Client: The target is the energy transducer TonB from Bacteroidales, possibly a single domain: MVITEKADADDAVTFIRTETAPNFPGGKDKLRAFINKNISFPATAYKDGVLNMDAVVQITIAKDGVVKDARIVKSSGKTLDAEALRMARMLPKFHPGLNGGVPAESSYTLVFQYYVNQQQ

The starting design is a 94-residue minibinder: SNLDLDRLFKIGLKYLIKGPSMVVRAAREVAKEIKKKGINPTLEDLRELTRYFKEHAEKYGVYRSRVIHFAVQLIKFMGLDPDKAAEVIDEVYQ

How does it sit?

Consultant: It has no reliable placement on the target. Every structure and outcome here is a computed prediction of binding, and none is measured.

Client: The first round is His69Tyr, in the binder's fourth helix. What happens?

Consultant: Without a settled pose, His69 has no known partners. The substitution is predicted to be helpful and becomes the running best. Tyr69 lies against target Tyr46 and Val116 and hydrogen-bonds to the Asn117 backbone, so its larger ring and hydroxyl probably anchor the helix.

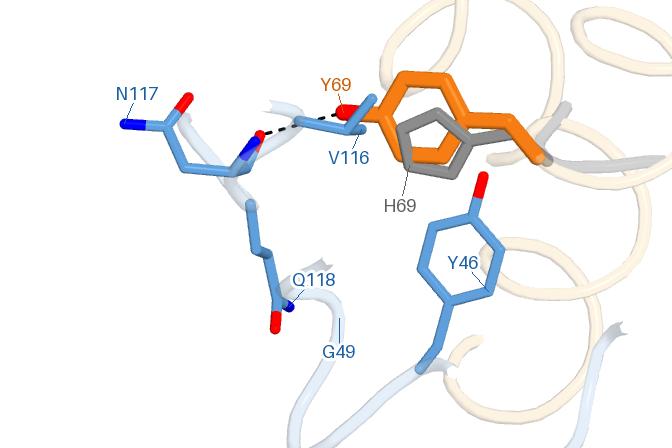
His69Tyr near target Tyr46, Val116 and Asn117, with the old side chain gray, the new one orange and target residues blue. Only one of the repeated predictions is pictured each time, with dashes for its possible hydrogen bonds; the text goes by what most predictions agree on, which may be fewer bonds.

Client: And Arg64Trp, in the same helix?

Consultant: Arg64 rests on target Ile39 and Ser40, near the like-charged target Arg86. Tryptophan is predicted to be strongly deleterious. The model can no longer place the binder with confidence, perhaps because the bulky ring does not fit.

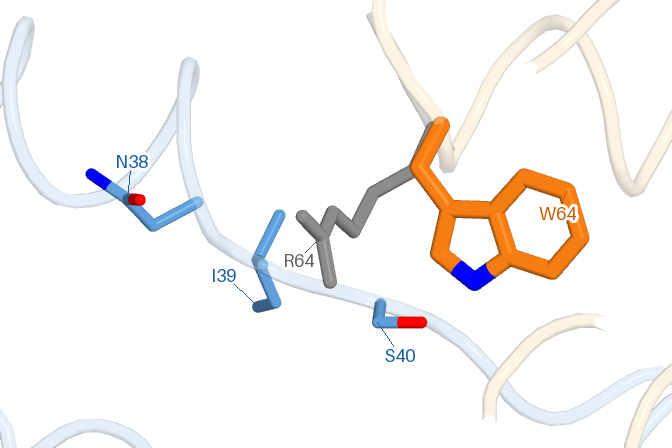
Arg64Trp, overlaid on the earlier pose, beside target Ile39 and Ser40.

Client: What about Tyr63Met together with Arg64Lys?

Consultant: Binder Tyr63, in the preceding loop, leans on target Lys37, while Arg64 meets Ile39 and Ser40. The pair is predicted to be neutral, so the running best stands. Met63 finds no stable partner, and Lys64 keeps only Ser40. Apparently neither original side chain is indispensable, though the two effects could offset each other.

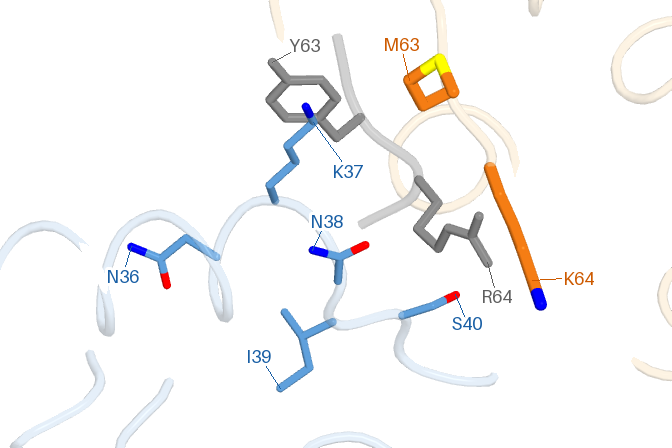
Tyr63Met and Arg64Lys near target Lys37, Ile39 and Ser40.

Client: How does Tyr63Leu fare?

Consultant: This also removes the ring that touches target Lys37, and it is predicted to be very harmful. The pose becomes uncertain. Losing that contact cannot be the whole explanation, since the methionine variant loses it too.

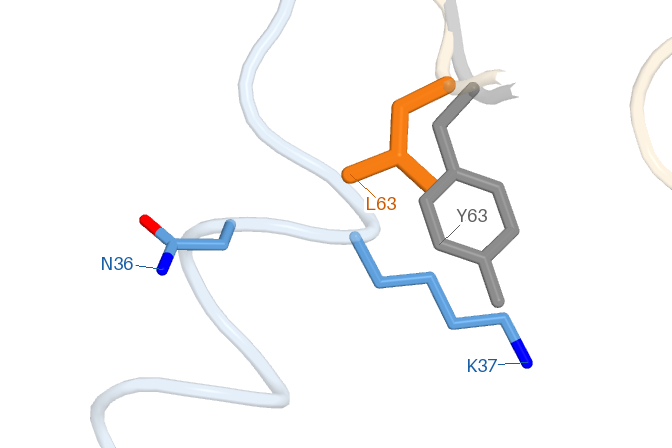
Tyr63Leu, overlaid on the earlier pose, near target Asn36 and Lys37.

Client: What does Val72Leu do?

Consultant: Val72, in the fourth helix, nestles against target Ala43 and Tyr46. Leucine is predicted to be highly deleterious. No dependable pose remains, suggesting that this spot suits valine's compact shape.

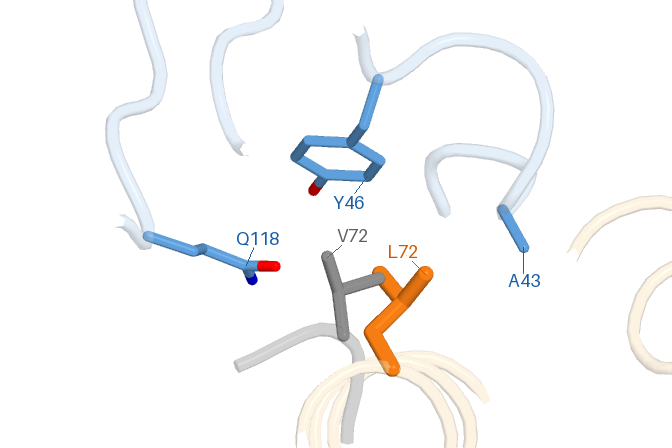
Val72Leu near target Ala43 and Tyr46.

Client: And Ile89Glu, in the fifth helix?

Consultant: Ile89 covers target Ala43. The substitution is predicted to be severely harmful. The binder loses its defined placement, plausibly because a carboxylate is poorly suited to covering a methyl group.

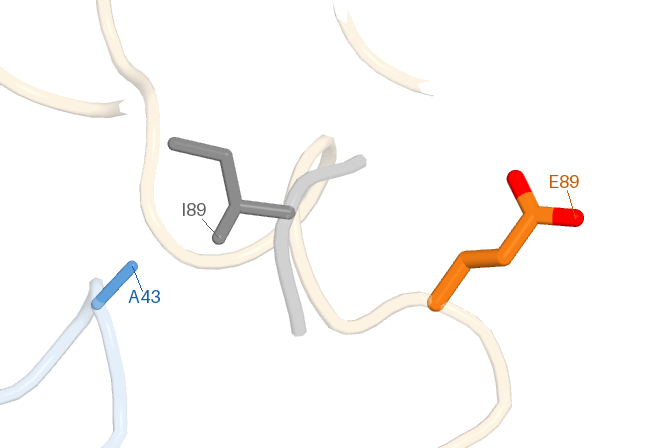
Ile89Glu, overlaid on the earlier pose, beside target Ala43.

Client: What about Tyr63Asp?

Consultant: Again the starting point is tyrosine against target Lys37. Aspartate is predicted to be strongly deleterious. Despite the opposite charge nearby, no clear pose emerges. Leucine and aspartate both branch early, unlike methionine, but the contacts do not settle whether that matters.

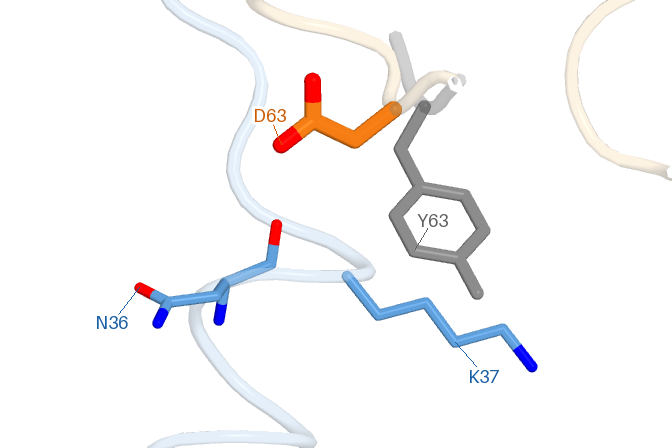
Tyr63Asp, overlaid on the earlier pose, near target Asn36 and Lys37.

Client: How about Asp90Asn, in the fifth helix?

Consultant: Asp90 sits against target Pro42 and Ala43, hydrogen-bonding to the backbones of Ala43 and Thr44 and to the Thr44 side chain. The amide is predicted to be very harmful, leaving the pose unresolved. A carboxylate probably caps the exposed backbone NH groups at the start of this target helix better.

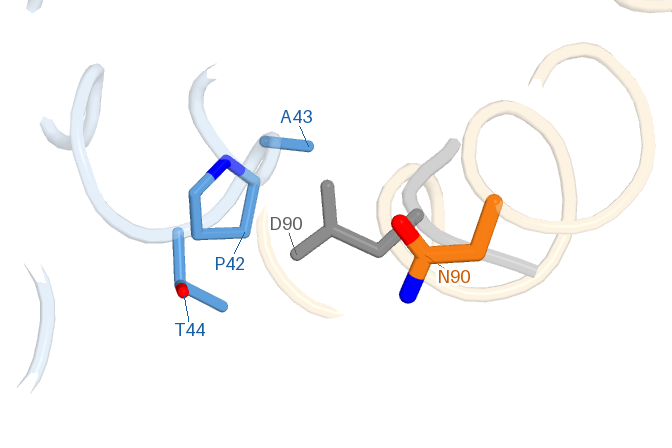
Asp90Asn near target Pro42, Ala43 and Thr44.

Client: Next come Ser65Ala and Ile68Lys together.

Consultant: Both fourth-helix residues touch target Phe41, and Ile68 also meets Ala43. The combination is predicted to be beneficial and joins Tyr69 in the running best. Ala65 contacts target Ile39 and Tyr114, and its backbone hydrogen-bonds to Tyr46. Lys68 hydrogen-bonds to Ser40 and the Phe41 backbone while lying along Tyr46.

Elsewhere, binder Gln73 and Lys76 reach the target backbone, binder Asp83 forms a salt bridge with target Lys47, and Asp90 releases Thr44. The new polar network may explain the gain, but neither substitution can be credited alone.

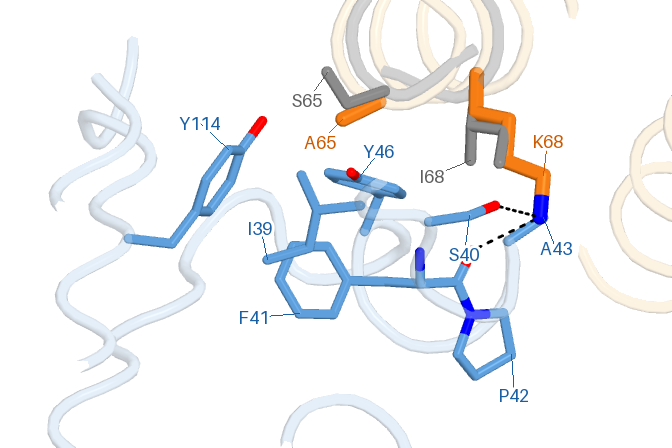
Ser65Ala and Ile68Lys near target Ser40, Phe41, Tyr46 and Tyr114.

Client: What happens with Arg66Asp?

Consultant: Arg66, in the same helix, only grazes target Tyr114. Aspartate is predicted to be greatly helpful and is carried forward. It hydrogen-bonds to Tyr114, as does the Ala65 backbone now, and Tyr69 gains target Gly49. Gln73 and Lys76 lose their backbone bonds, and Val72 leaves Ala43. A short acceptor seems to draw the helix toward the target's strand.

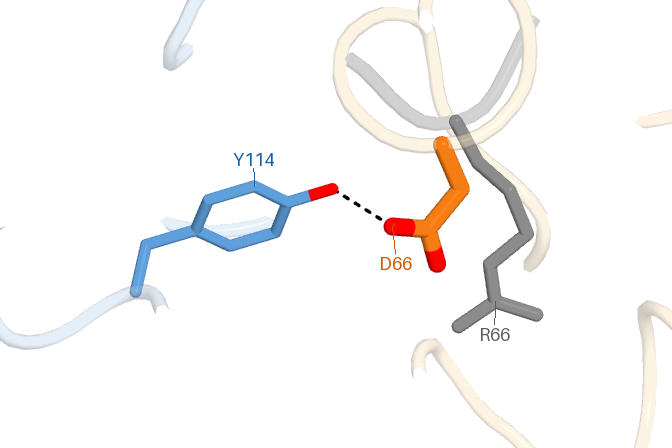
Arg66Asp beside target Tyr114.

Client: And Gln73Gly, further along that helix?

Consultant: Gln73 only brushes target Gly49 and Gln118. Glycine is predicted to be highly deleterious. It scarcely reaches Gln118, while Ala65 loses Tyr114 and Lys68 slips off Tyr46. Glycine's flexibility may loosen the helix that presents those residues.

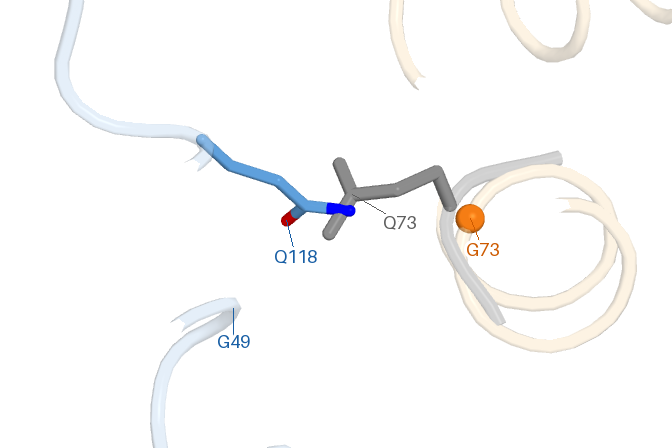
Gln73Gly near target Gly49 and Gln118.

Client: What does Asp66Glu do?

Consultant: Asp66 holds a hydrogen bond to target Tyr114. Lengthening it is predicted to be harmful. Glu66 keeps that bond and rests on the ring, but the Ala65 bond to Tyr114 and the Tyr69 bond to Gly49 disappear. Although contacts with target Lys47 return, the extra methylene seems to shift the helix out of position.

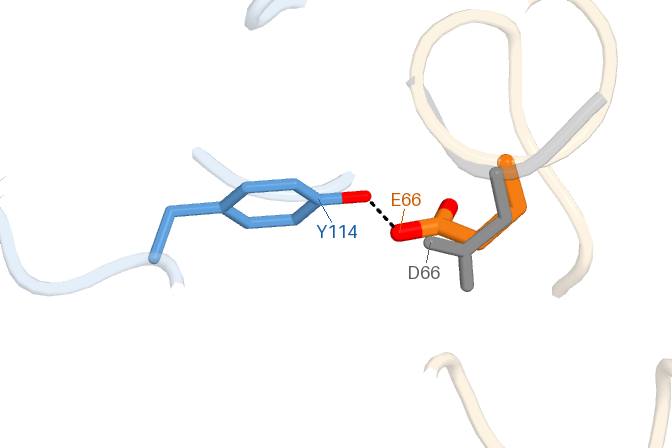
Asp66Glu beside target Tyr114.

Client: And Asp66Ser?

Consultant: The same bond to target Tyr114 is at stake. Serine is predicted to be severely deleterious. It hardly touches Tyr114, Ala65 loses that residue too, and Tyr69 drops its bond to the Gln118 backbone. The position appears to need both aspartate's carboxylate and its reach.

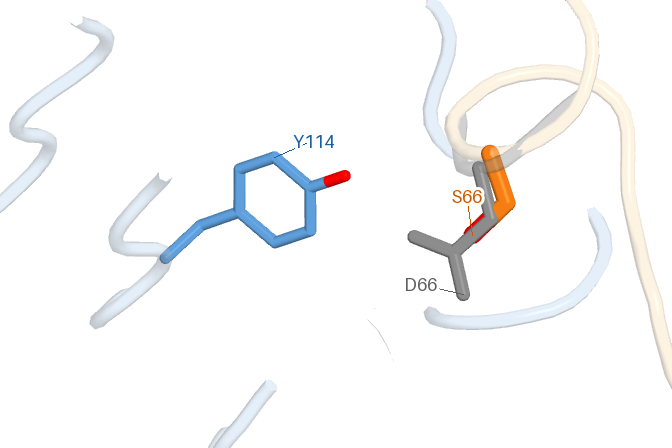
Asp66Ser beside target Tyr114.

Client: How does Arg64Pro fare?

Consultant: Arg64 still lies on target Ile39 and Ser40. Proline is predicted to be beneficial and enters the running best. It sits against target Lys37 and Ser40, while binder Ala86 loses touch with Ala43. Proline is often comfortable at the start of a helix, and its compact ring may steady this one where tryptophan would crowd it.

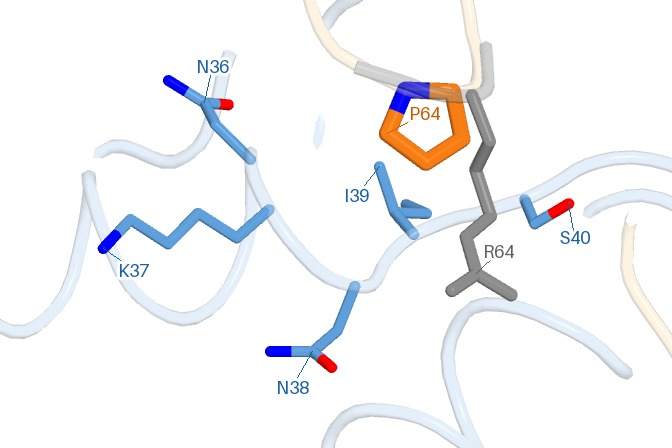
Arg64Pro near target Lys37, Ile39 and Ser40.

Client: What about Asp90Ser?

Consultant: Asp90 now touches target Pro42 and Ala43 and hydrogen-bonds to the Ala43 backbone. Serine is predicted to be very harmful. As with asparagine, the placement becomes unreliable, again pointing to the carboxylate.

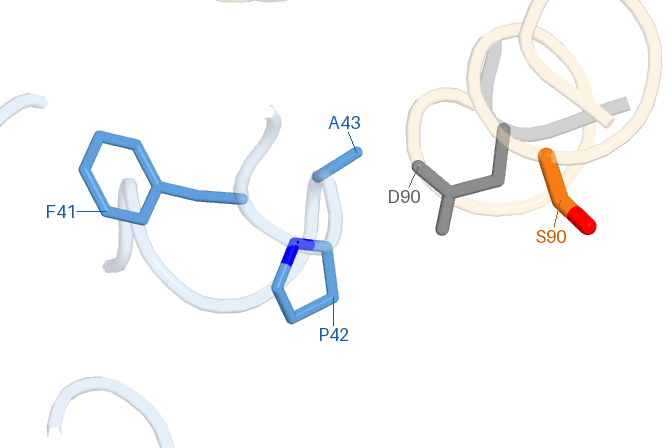
Asp90Ser, overlaid on the earlier pose, near target Pro42 and Ala43.

Client: And Tyr69Trp?

Consultant: Tyr69 fits against target Tyr46, Gly49 and Val116, hydrogen-bonding to the Gly49 and Gln118 backbones. The larger ring is predicted to be strongly deleterious. No trustworthy pose survives, probably because tryptophan lacks the hydroxyl and overfills the space.

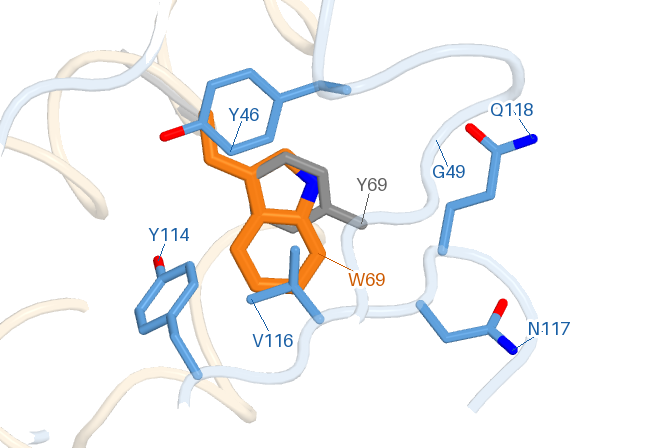
Tyr69Trp, overlaid on the earlier pose, among target Tyr46, Gly49, Val116 and Gln118.

Client: What happens with Val72Phe?

Consultant: Val72 now touches just target Tyr46. Phenylalanine is predicted to be harmful. It reaches both Tyr46 and Lys47, and Tyr69 gains a bond to the Asn117 backbone, but Pro64 leaves Ser40 and Gln73 loses a hydrogen bond to Gln118. The added bulk may nudge the helix aside. Leucine's larger penalty arises in an earlier design, so the two are not directly comparable.

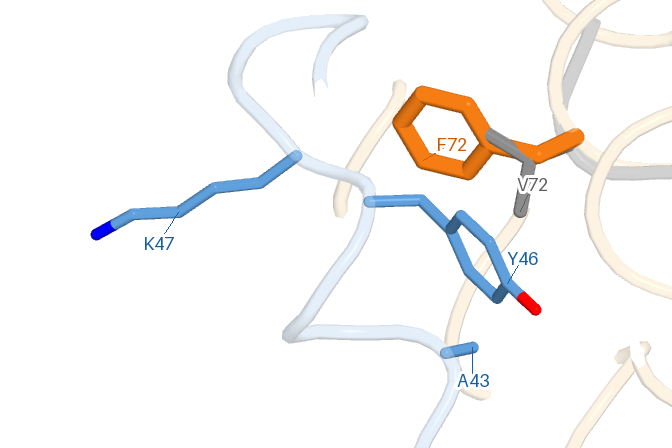
Val72Phe near target Tyr46 and Lys47.

Client: Which design is best overall?

Consultant: The one from the Arg64Pro round, which also carries Ser65Ala, Arg66Asp, Ile68Lys and His69Tyr. Its modelled interface is confident, and it is predicted to bind far better than the start.

Its sequence is: SNLDLDRLFKIGLKYLIKGPSMVVRAAREVAKEIKKKGINPTLEDLRELTRYFKEHAEKYGVYPADVKYFAVQLIKFMGLDPDKAAEVIDEVYQ

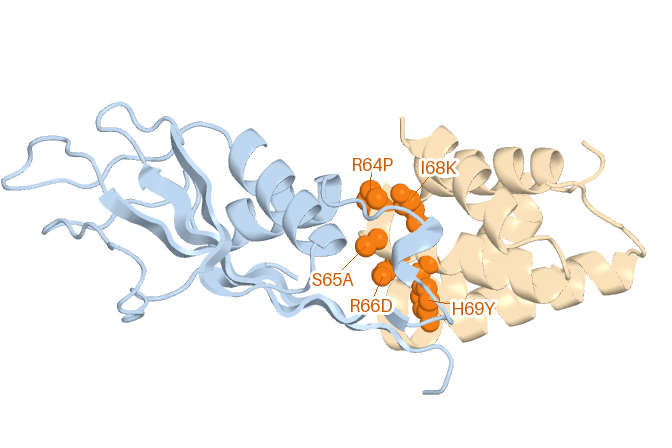
The final complex, with the target pale blue, the binder pale orange and side chains that differ from the start as orange spheres.

Client: So what does this target want from a binder?

Consultant: The predictions favor a helix spanning two target segments, Asn36 to Gly49 and Tyr114 to Gln118. On the binder, they favor tyrosine at 69, combining ring contact with backbone hydrogen bonds, and aspartate at 66, facing target Tyr114. Small Ala65 and hydrogen-bonding Lys68 are supported as a pair. Compact residues suit 64 and 72, namely proline and valine, while Gln73 reaches target Gln118 and Tyr63 lies against target Asn36 and Lys37. In the next helix, nonpolar Ile89 and the Asp90 carboxylate hold the region around target Ala43.

The predictions argue against tryptophan at 64 or 69, larger side chains at 72, glycine at 73, and leucine or aspartate at 63. They also disfavor an acid at 89 and replacing either key aspartate, at 66 or 90, even with a close relative.